The target is a bacterial addiction module antidote protein of the HigA family.

Target sequence: MTDKIMPPVHPGEILKEEFLEPFGITPNKLAVRIGVPSQRIYEILAGKRSISLDTALRLAKFFGTSHTLWLGLQADYEYQLAEDQGLVEHITAQVCPLEAAR

Starting binder sequence: MDERRRELKRISRRIARALRRFAELHREAVEEAYRKARNADGEEKVASIEIFIIKMKIYQRIFMYLLRRYLEYFRILLQQ

Computed backbone of the complex, before any changes:
Amino acid sequence: MTDKIMPPVHPGEILKEEFLEPFGITPNKLAVRIGVPSQRIYEILAGKRSISLDTALRLAKFFGTSHTLWLGLQADYEYQLAEDQGLVEHITAQVCPLEAAR
Amino acid sequence: MDERRRELKRISRRIARALRRFAELHREAVEEAYRKARNADGEEKVASIEIFIIKMKIYQRIFMYLLRRYLEYFRILLQQ
């Protein structure tokens, strides 16, 4: 791990900075409004929980976005994290492409 | 050794991915607005355009946030 490498942006950071704070919405209020336990929201905002399809659909409905916004942000986060942790390099070395496997 | 160059390349790839993702989201919103507006009366046409504007503003805000985060990091790396 290196502190000088920018960590990937978790979608919870986007939810906090671009939705909750500008609209003055608390995590508890969001949880009530989209019908999920408040713990789920707090964990997402802390970067400790992924945005599932269920959460993405609820956020999309509430904020008027596409659900693919949330799923895409989550997927990009996960890929970048895997990159930073060396997982992508490890898998690339371990798995042989179909075309090369003849 | 050339770690700064590797980090600048990594950030550049992430900016390019963000550009592609938000281009797709913008295209999706345009297509949805077009489909809704062509099948709607006057008030429904206005509503569909308002929804489109809201989506475009949201996506632009998120894209600019990501870009600002990446540019902050670019500046740090260029000072090394």
């Amino acid at each position: 791990m290196t502190d000088k490498i920018m960590p990937p942006v978790h979608p919870g950071e986007i939810l906090k900075e671009e939705f909750l704070e500008p609209f003055g919405i608390t995590p508890n209020k969001l949880a009530v409004r989209i019908g999920v336990p408040s713990q789920r929201i707090y964990e997402i905002l802390a970067g400790k929980r992924s945005i599932s399809l269920d959460t993405a659909l609820r956020l999309a409905k509430f904020f008027g976005t596409s659900h693919t916004l949330w799923l895409g942000l989550q997927a990009d986060y996960e890929y970048q994290l895997a990159e930073d942790q060396g997982l992508v390099e490890h898998i690339t070395a371990q798995v042989c492409p179909l075309e090369a496997a003849r | 050794m050339d770690e700064r160059r590797r980090e600048l390349k990594r950030i550049s790839r992430r900016i390019a991915r963000a550009l592609r993702r938000f281009a797709e989201l913008h295209r999706e919103a345009v297509e949805e607005a077009y489909r809704k507006a062509r099948n709607a009366d006057g008030e429904e046409k206005v509503a569909s355009i308002e929804i489109f504007i809201i989506k475009m503003k949201i996506y632009q805000r998120i894209f600019m946030y990501l870009l600002r985060r990446y540019l902050e990091y670019f500046r740090i790396l260029l000072q090394q």

All structures and binding outcomes here are computational predictions, not measurements.

## Mutant 1

Q: Is Arg21Asp/Tyr65Val predicted to reduce binding to the target?

A: Yes, sharply, and no reliable complex emerges. In the starting design, Arg21 forms a salt bridge with target Asp76, while Tyr65 lies against target Glu13, Ile14, Glu17 and Glu18. Aspartate would probably repel Asp76, and valine would cover much less surface, so either change could be responsible. The starting sequence remains the working design.

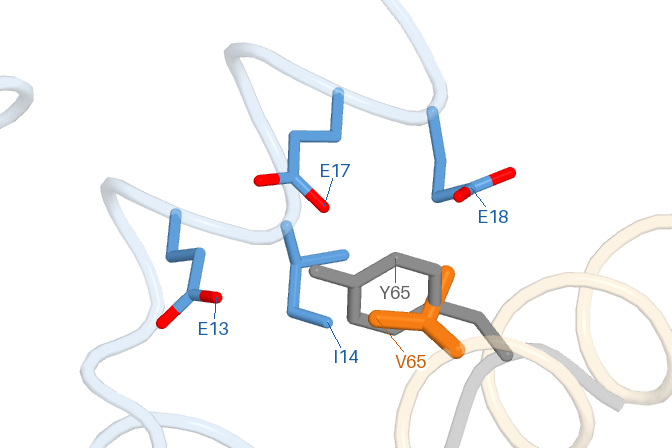
Tyr65Val near target Glu13, Ile14, Glu17 and Glu18, with the old side chain gray, the new one orange and target residues blue. The close-ups each come from a single predicted structure, whose polar contacts are dashed; the text goes by what most predictions agree on, which may be fewer bonds.

## Mutant 2

Q: Is predicted binding preserved in the Arg61His/Tyr73Gln mutant?

A: Yes, essentially preserved. His61 gives up arginine's salt bridge and backbone hydrogen bond to target Glu18. Gln73 loses tyrosine's hydrogen bonds to the target backbone from Lys4 to Met6, but still touches Met6 and bonds to the Pro7 backbone. New contacts from binder Arg14 and Arg17 may offset the losses. Neither change is kept.

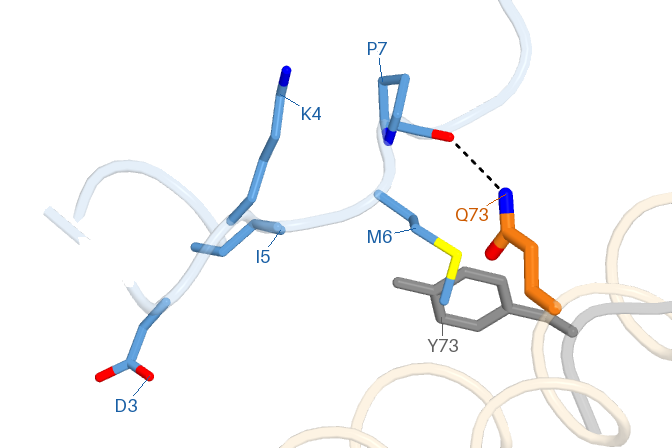
Tyr73Gln beside target residues Asp3 through Pro7.

## Mutant 3

Q: Does Arg10Glu/Arg21Asn make the modelled binder–target association less stable?

A: Yes, it becomes less stable. Position 10 loses its salt bridge with target Asp84 and puts a negative charge near target Glu83. Asn21 hydrogen-bonds to target Asp76 but cannot supply arginine's charge pairing. Both changes remove positive charge facing an acidic helix, a likely reason for the decline, and both are discarded.

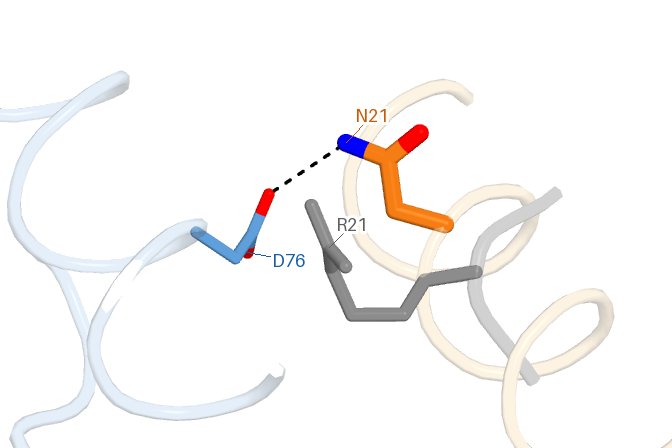
Arg21Asn near target Asp76, with the old binder laid onto the new pose.

## Mutant 4

Q: With Lys55Arg/Tyr70Val, is the binder expected to become less sticky toward the target?

A: Yes, much less sticky, with no dependable placement on the target. Lys55 rests against target Gly64 and Thr65, and Tyr70 against target Met6. Arginine keeps the charge but is bulkier, while valine removes an aromatic ring and may suit a helix less well. Their effects cannot be separated, and the working design stands.

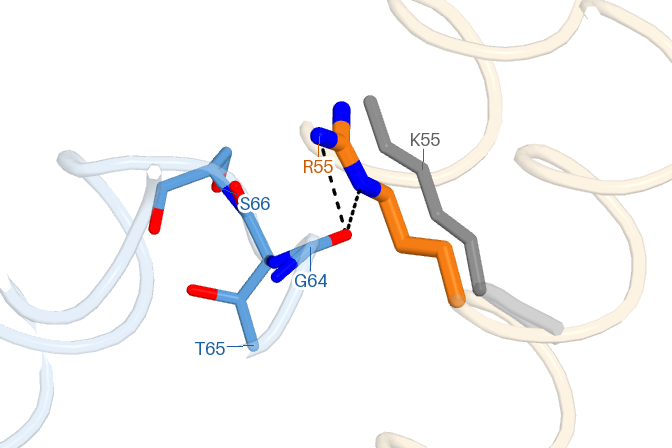
Lys55Arg beside target Gly64, Thr65 and Ser66.

## Mutant 5

Q: Is predicted binding diminished in the Tyr73Glu mutant?

A: No, it is enhanced. Glu73 retains contact with target Met6 but gives up tyrosine's backbone hydrogen bonds. Elsewhere, binder Arg17 reaches target Tyr79 and binder Arg69 reaches target Val9, while binder Tyr70 leaves Met6. These shifts do not clearly explain the gain, though the ring at 73 is evidently dispensable. This mutant becomes the working design.

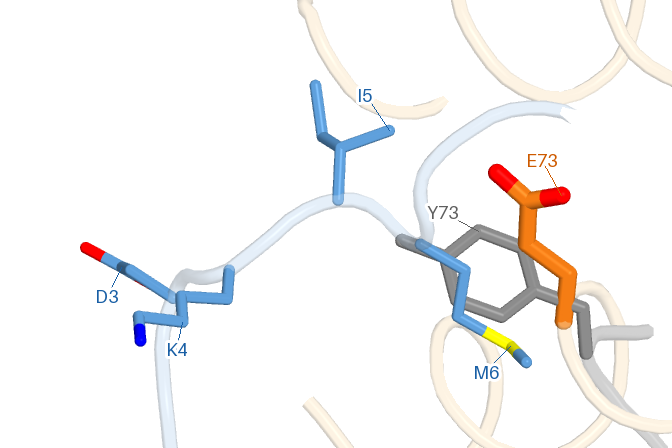
Tyr73Glu beside target Asp3, Lys4, Ile5 and Met6.

## Mutant 6

Q: Does Arg17Lys/Tyr59Thr reduce computed binding to the target?

A: Yes, greatly. Lys17 pairs with target Asp76 but loses arginine's contacts with target Tyr79 and Glu83. Tyr59 touches target Thr65 and Leu69 and hydrogen-bonds to the Ser66 backbone, whereas Thr59 makes no lasting contact. Binder Phe22, Leu25 and Glu28 also lose contacts in that patch, suggesting that the tyrosine supports it, although the lysine may share the blame. Both changes are dropped.

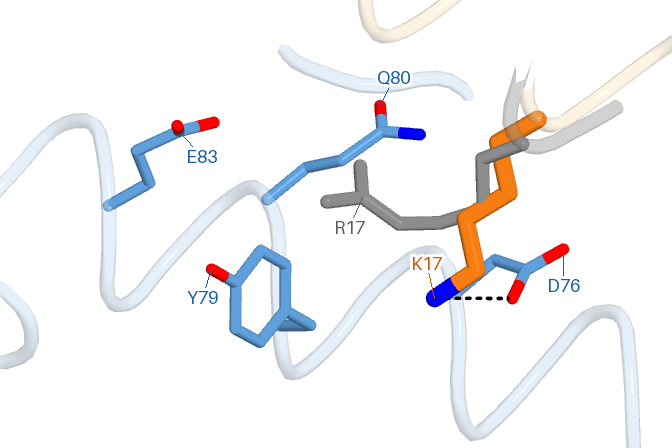
Arg17Lys among target Asp76, Tyr79, Gln80 and Glu83.

## Mutant 7

Q: Is binding expected to be preserved in the Arg21Lys/Glu73Asp mutant?

A: Yes, it is about the same. Lys21 maintains the salt bridge with target Asp76, which fits the idea that positive charge matters here. Asp73 trades glutamate's contact with target Met6 for a hydrogen bond to its backbone and a contact with target Ile5. With no clear gain, the working design keeps Arg21 and Glu73.

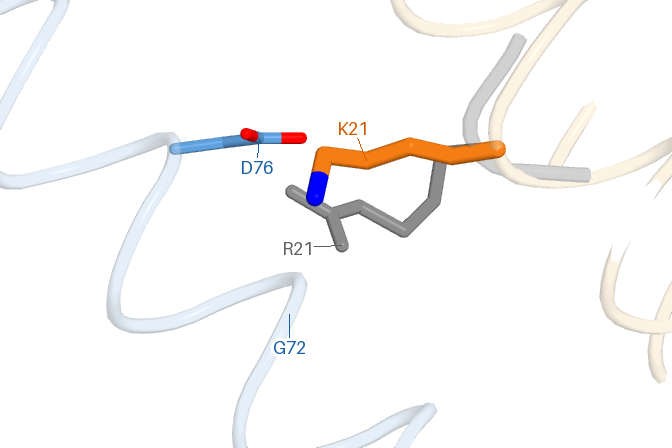
Arg21Lys near target Gly72 and Asp76.

## Mutant 8

Q: Is Leu66Trp predicted to make the binder–target association less stable?

A: Yes, far less stable. Tryptophan keeps leucine's contact with target Val9 and also reaches target Leu73. However, binder Phe22, Leu25 and Ile58 lose contact with target Leu69, Thr68 and Thr65, respectively. The large ring probably pushes neighbouring surfaces out of fit, costing more than it adds. Leu66 stays.

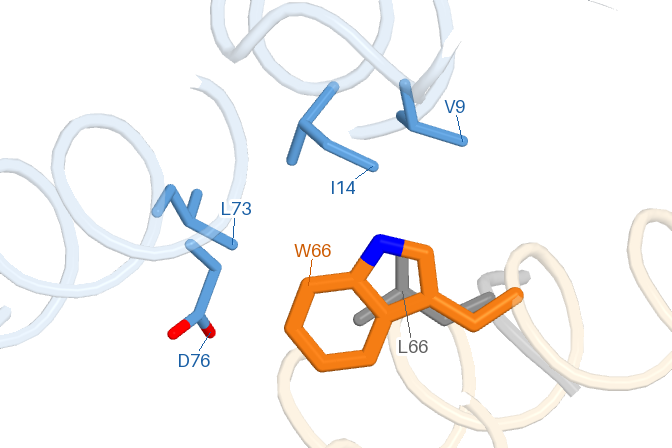
Leu66Trp among target Val9, Ile14, Leu73 and Asp76.

## Mutant 9

Q: With Arg10Lys/Ile62Val, does the modelled binder become less sticky toward the target?

A: No, it becomes stickier. Lys10 preserves the salt bridge with target Asp84 and adds contact with target Glu83. Val62 still meets target Ile14 and Phe19, but touches Leu73 in place of Leu69. The smaller side chain may settle better into this hydrophobic patch, though neither change can be credited alone. Both join Glu73 in the working design.

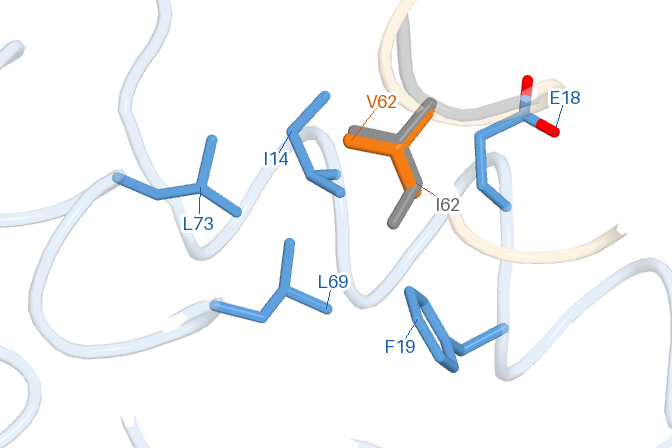
Ile62Val among target Ile14, Glu18, Phe19, Leu69 and Leu73.

## Mutant 10

Q: Is computed binding diminished in the Arg61Lys/Arg69Met mutant?

A: Yes, severely, and the binder's position becomes uncertain. Arg61 pairs with target Glu18. Arg69 pairs with target Glu13, touches Met6 and Val9, and hydrogen-bonds to the Pro7 backbone. Since mutant 2 tolerates histidine at 61, losing the charge at 69 is the likelier cause, though it is not tested alone. Neither change is adopted.

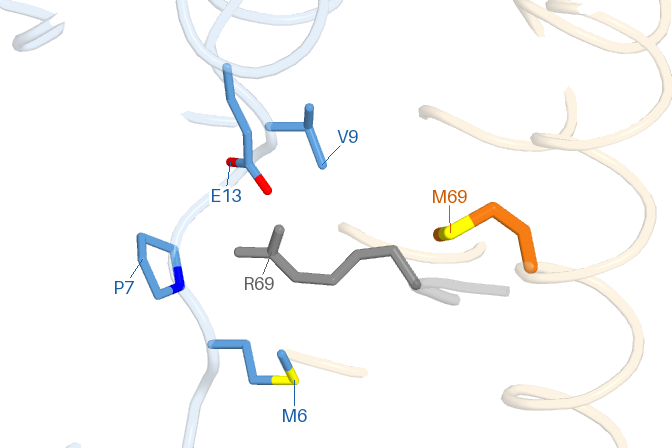
Arg69Met near target Met6, Pro7, Val9 and Glu13, with the mutant laid onto the earlier design's pose.

## Mutant 11

Q: Is Leu25Lys/Arg61Leu expected to reduce binding to the target?

A: Yes, heavily, leaving no trustworthy bound structure. Leu25 sits against target Thr68 and Leu69, where lysine would bring a charge into a largely nonpolar contact. Leu61 cannot reproduce arginine's polar bonds to target Glu18. Either could contribute, and the working design is unchanged.

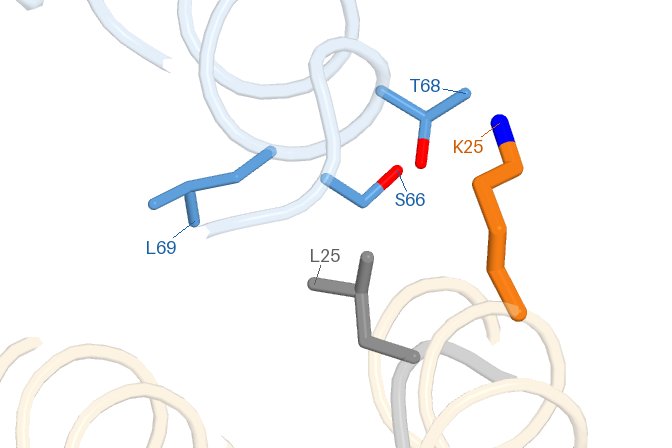
Leu25Lys near target Ser66, Thr68 and Leu69, with the mutant laid onto the earlier design's pose.

## Mutant 12

Q: Is modelled binding preserved in the Glu28Thr/Arg69Val mutant?

A: No, it is greatly reduced, and no convincing complex forms. Glu28 only grazes target Ser66 and Thr68 in the working design, so it seems to have less to lose. Valine at 69, like methionine before it, cannot form a salt bridge with target Glu13. That shared loss points toward position 69 without proving the case. Both changes are set aside.

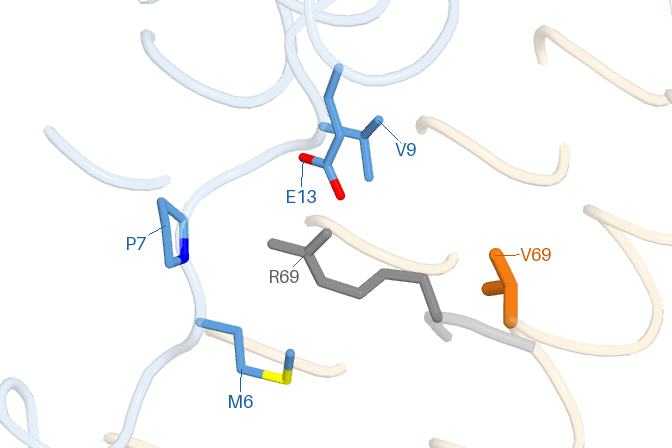
Arg69Val near target Met6, Pro7, Val9 and Glu13, with the mutant laid onto the earlier design's pose.

## Mutant 13

Q: Does Arg61Ala/Ile76Arg make the predicted association less stable?

A: Yes, it becomes less stable. Ala61 scarcely reaches target Glu18, forfeiting the salt bridge and backbone hydrogen bond. Arg76 hydrogen-bonds to the backbone of target Lys4, which isoleucine only brushes. The loss at 61 may outweigh that gain, although mutant 2 loses the same bonds without a net cost. The pair is not kept.

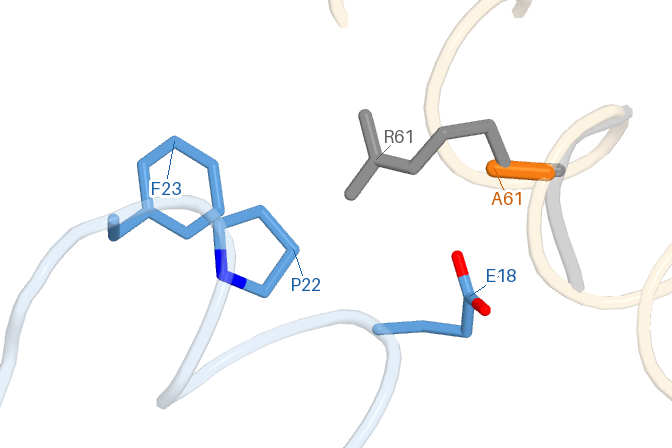
Arg61Ala near target Glu18, Pro22 and Phe23.

## Mutant 14

Q: With Arg69Lys/Ile76Arg, is the binder predicted to become less sticky toward the target?

A: No, it becomes stickier. Lys69 lets go of target Pro7 and Val9 but retains the Met6 contact and the Glu13 salt bridge. Arg76 now hydrogen-bonds to the backbone of target Thr2 and Lys4, and binder Arg4 and Glu7 gain contacts along the same N-terminal stretch. A firmer hold there plausibly helps, though the credit belongs to the pair. Both changes enter the working design.

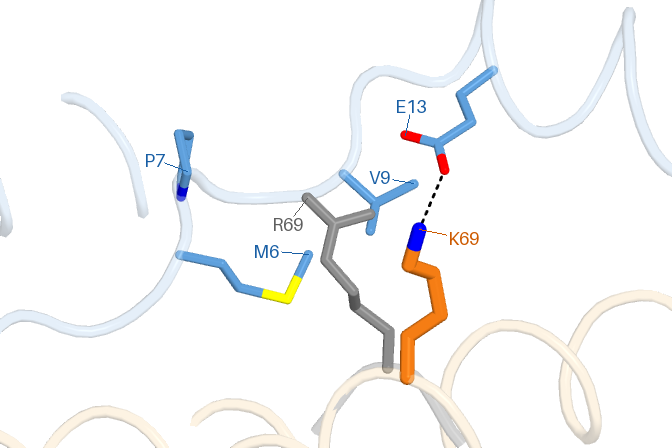
Arg69Lys beside target Met6, Pro7, Val9 and Glu13.

## Mutant 15

Q: Is binding expected to be diminished in the Ile11Glu/Glu28Arg mutant?

A: Yes, drastically, with no credible docking arrangement. Glu28 hydrogen-bonds to target Ser66 and Thr68 in the current working design, and arginine would change both its reach and its charge. Ile11 makes only slight contact with target Ile5, but a glutamate there might disturb the binder's own packing. The cause remains open, and neither change is retained.

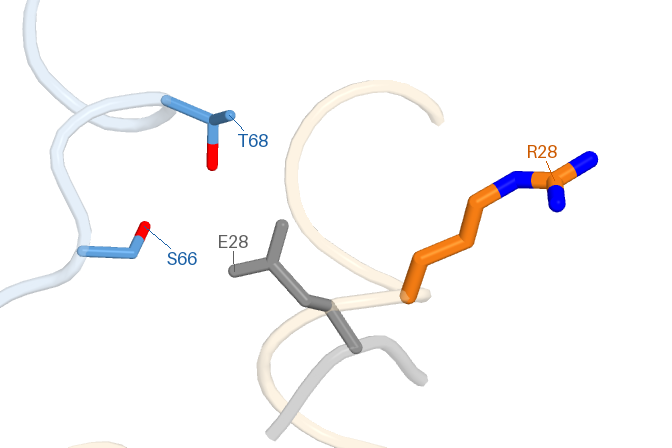
Glu28Arg beside target Ser66 and Thr68.

## Mutant 16

Q: Does Tyr65Leu/Arg76Met reduce predicted binding to the target?

A: Yes, by a wide margin, and the complex cannot be modelled reliably. Leucine lacks tyrosine's broad ring and the hydroxyl that bonds to target Glu13. Methionine cannot donate arginine's hydrogen bonds to the backbone of target Thr2 and Lys4. Together with mutant 1, this suggests that Tyr65 matters, although both carry a second change. The working design stands.

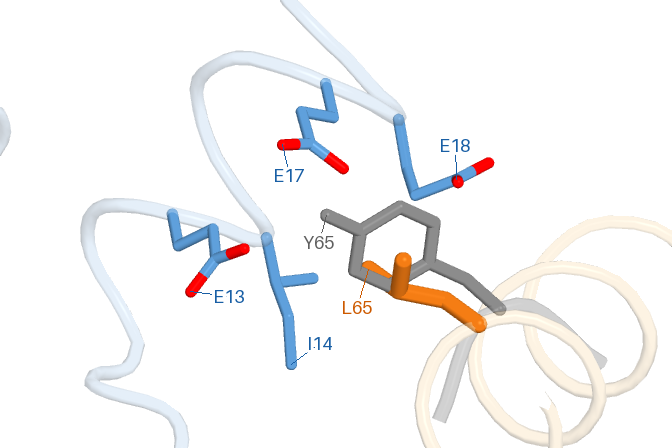
Tyr65Leu beside target Glu13, Ile14, Glu17 and Glu18.

## The resulting design

The best design overall is mutant 14, which carries Arg10Lys/Ile62Val/Arg69Lys/Tyr73Glu/Ile76Arg. It is predicted to bind far better than the starting design, with a confidently modelled interface.

Final binder sequence: MDERRRELKKISRRIARALRRFAELHREAVEEAYRKARNADGEEKVASIEIFIIKMKIYQRVFMYLLRKYLEEFRRLLQQ

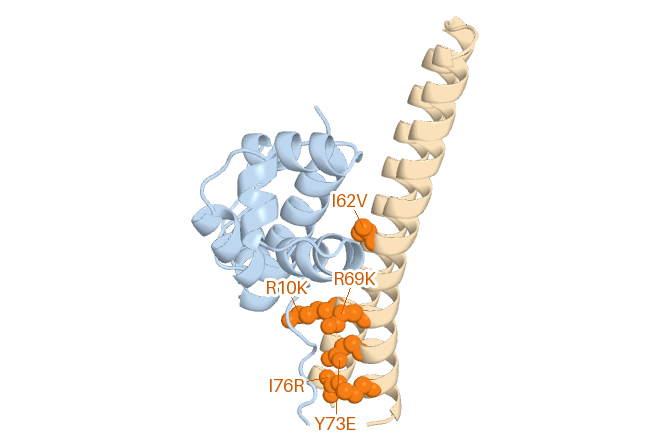
The whole final complex, with the target pale blue, the binder pale orange and side chains that differ from the start as orange spheres.

## What the target wants from a binder

The predictions favor positive charges facing the target's acidic residues. On the binder's first helix, positions 10, 13, 14, 17 and 21 pair with target Asp76, Glu83 and Asp84. On the second, Arg61 pairs with target Glu18 and Lys69 with target Glu13. Lysine can stand in for arginine at 10, 21 and 69, while the need for charge at 61 is less certain.

They also favor modest hydrophobic side chains in the middle, with binder Leu25, Ile58, Val62 and Leu66 covering target Val9, Ile14, Phe19, Leu69 and Leu73. Binder Tyr59 and Tyr65 combine broad contact with hydrogen bonding, and Glu28 bonds to target Ser66 and Thr68. Along the target's N-terminal stretch, the favored arrangement is Tyr70, Glu73 and Arg76, each bonding to the backbone.

The clearest thing to avoid is excess bulk at 66. Mutants with paired changes also argue against acidic or neutral residues at 10 and 21, uncharged residues at 69, a charge at 25, and smaller replacements for the tyrosines at 59, 65 and 70.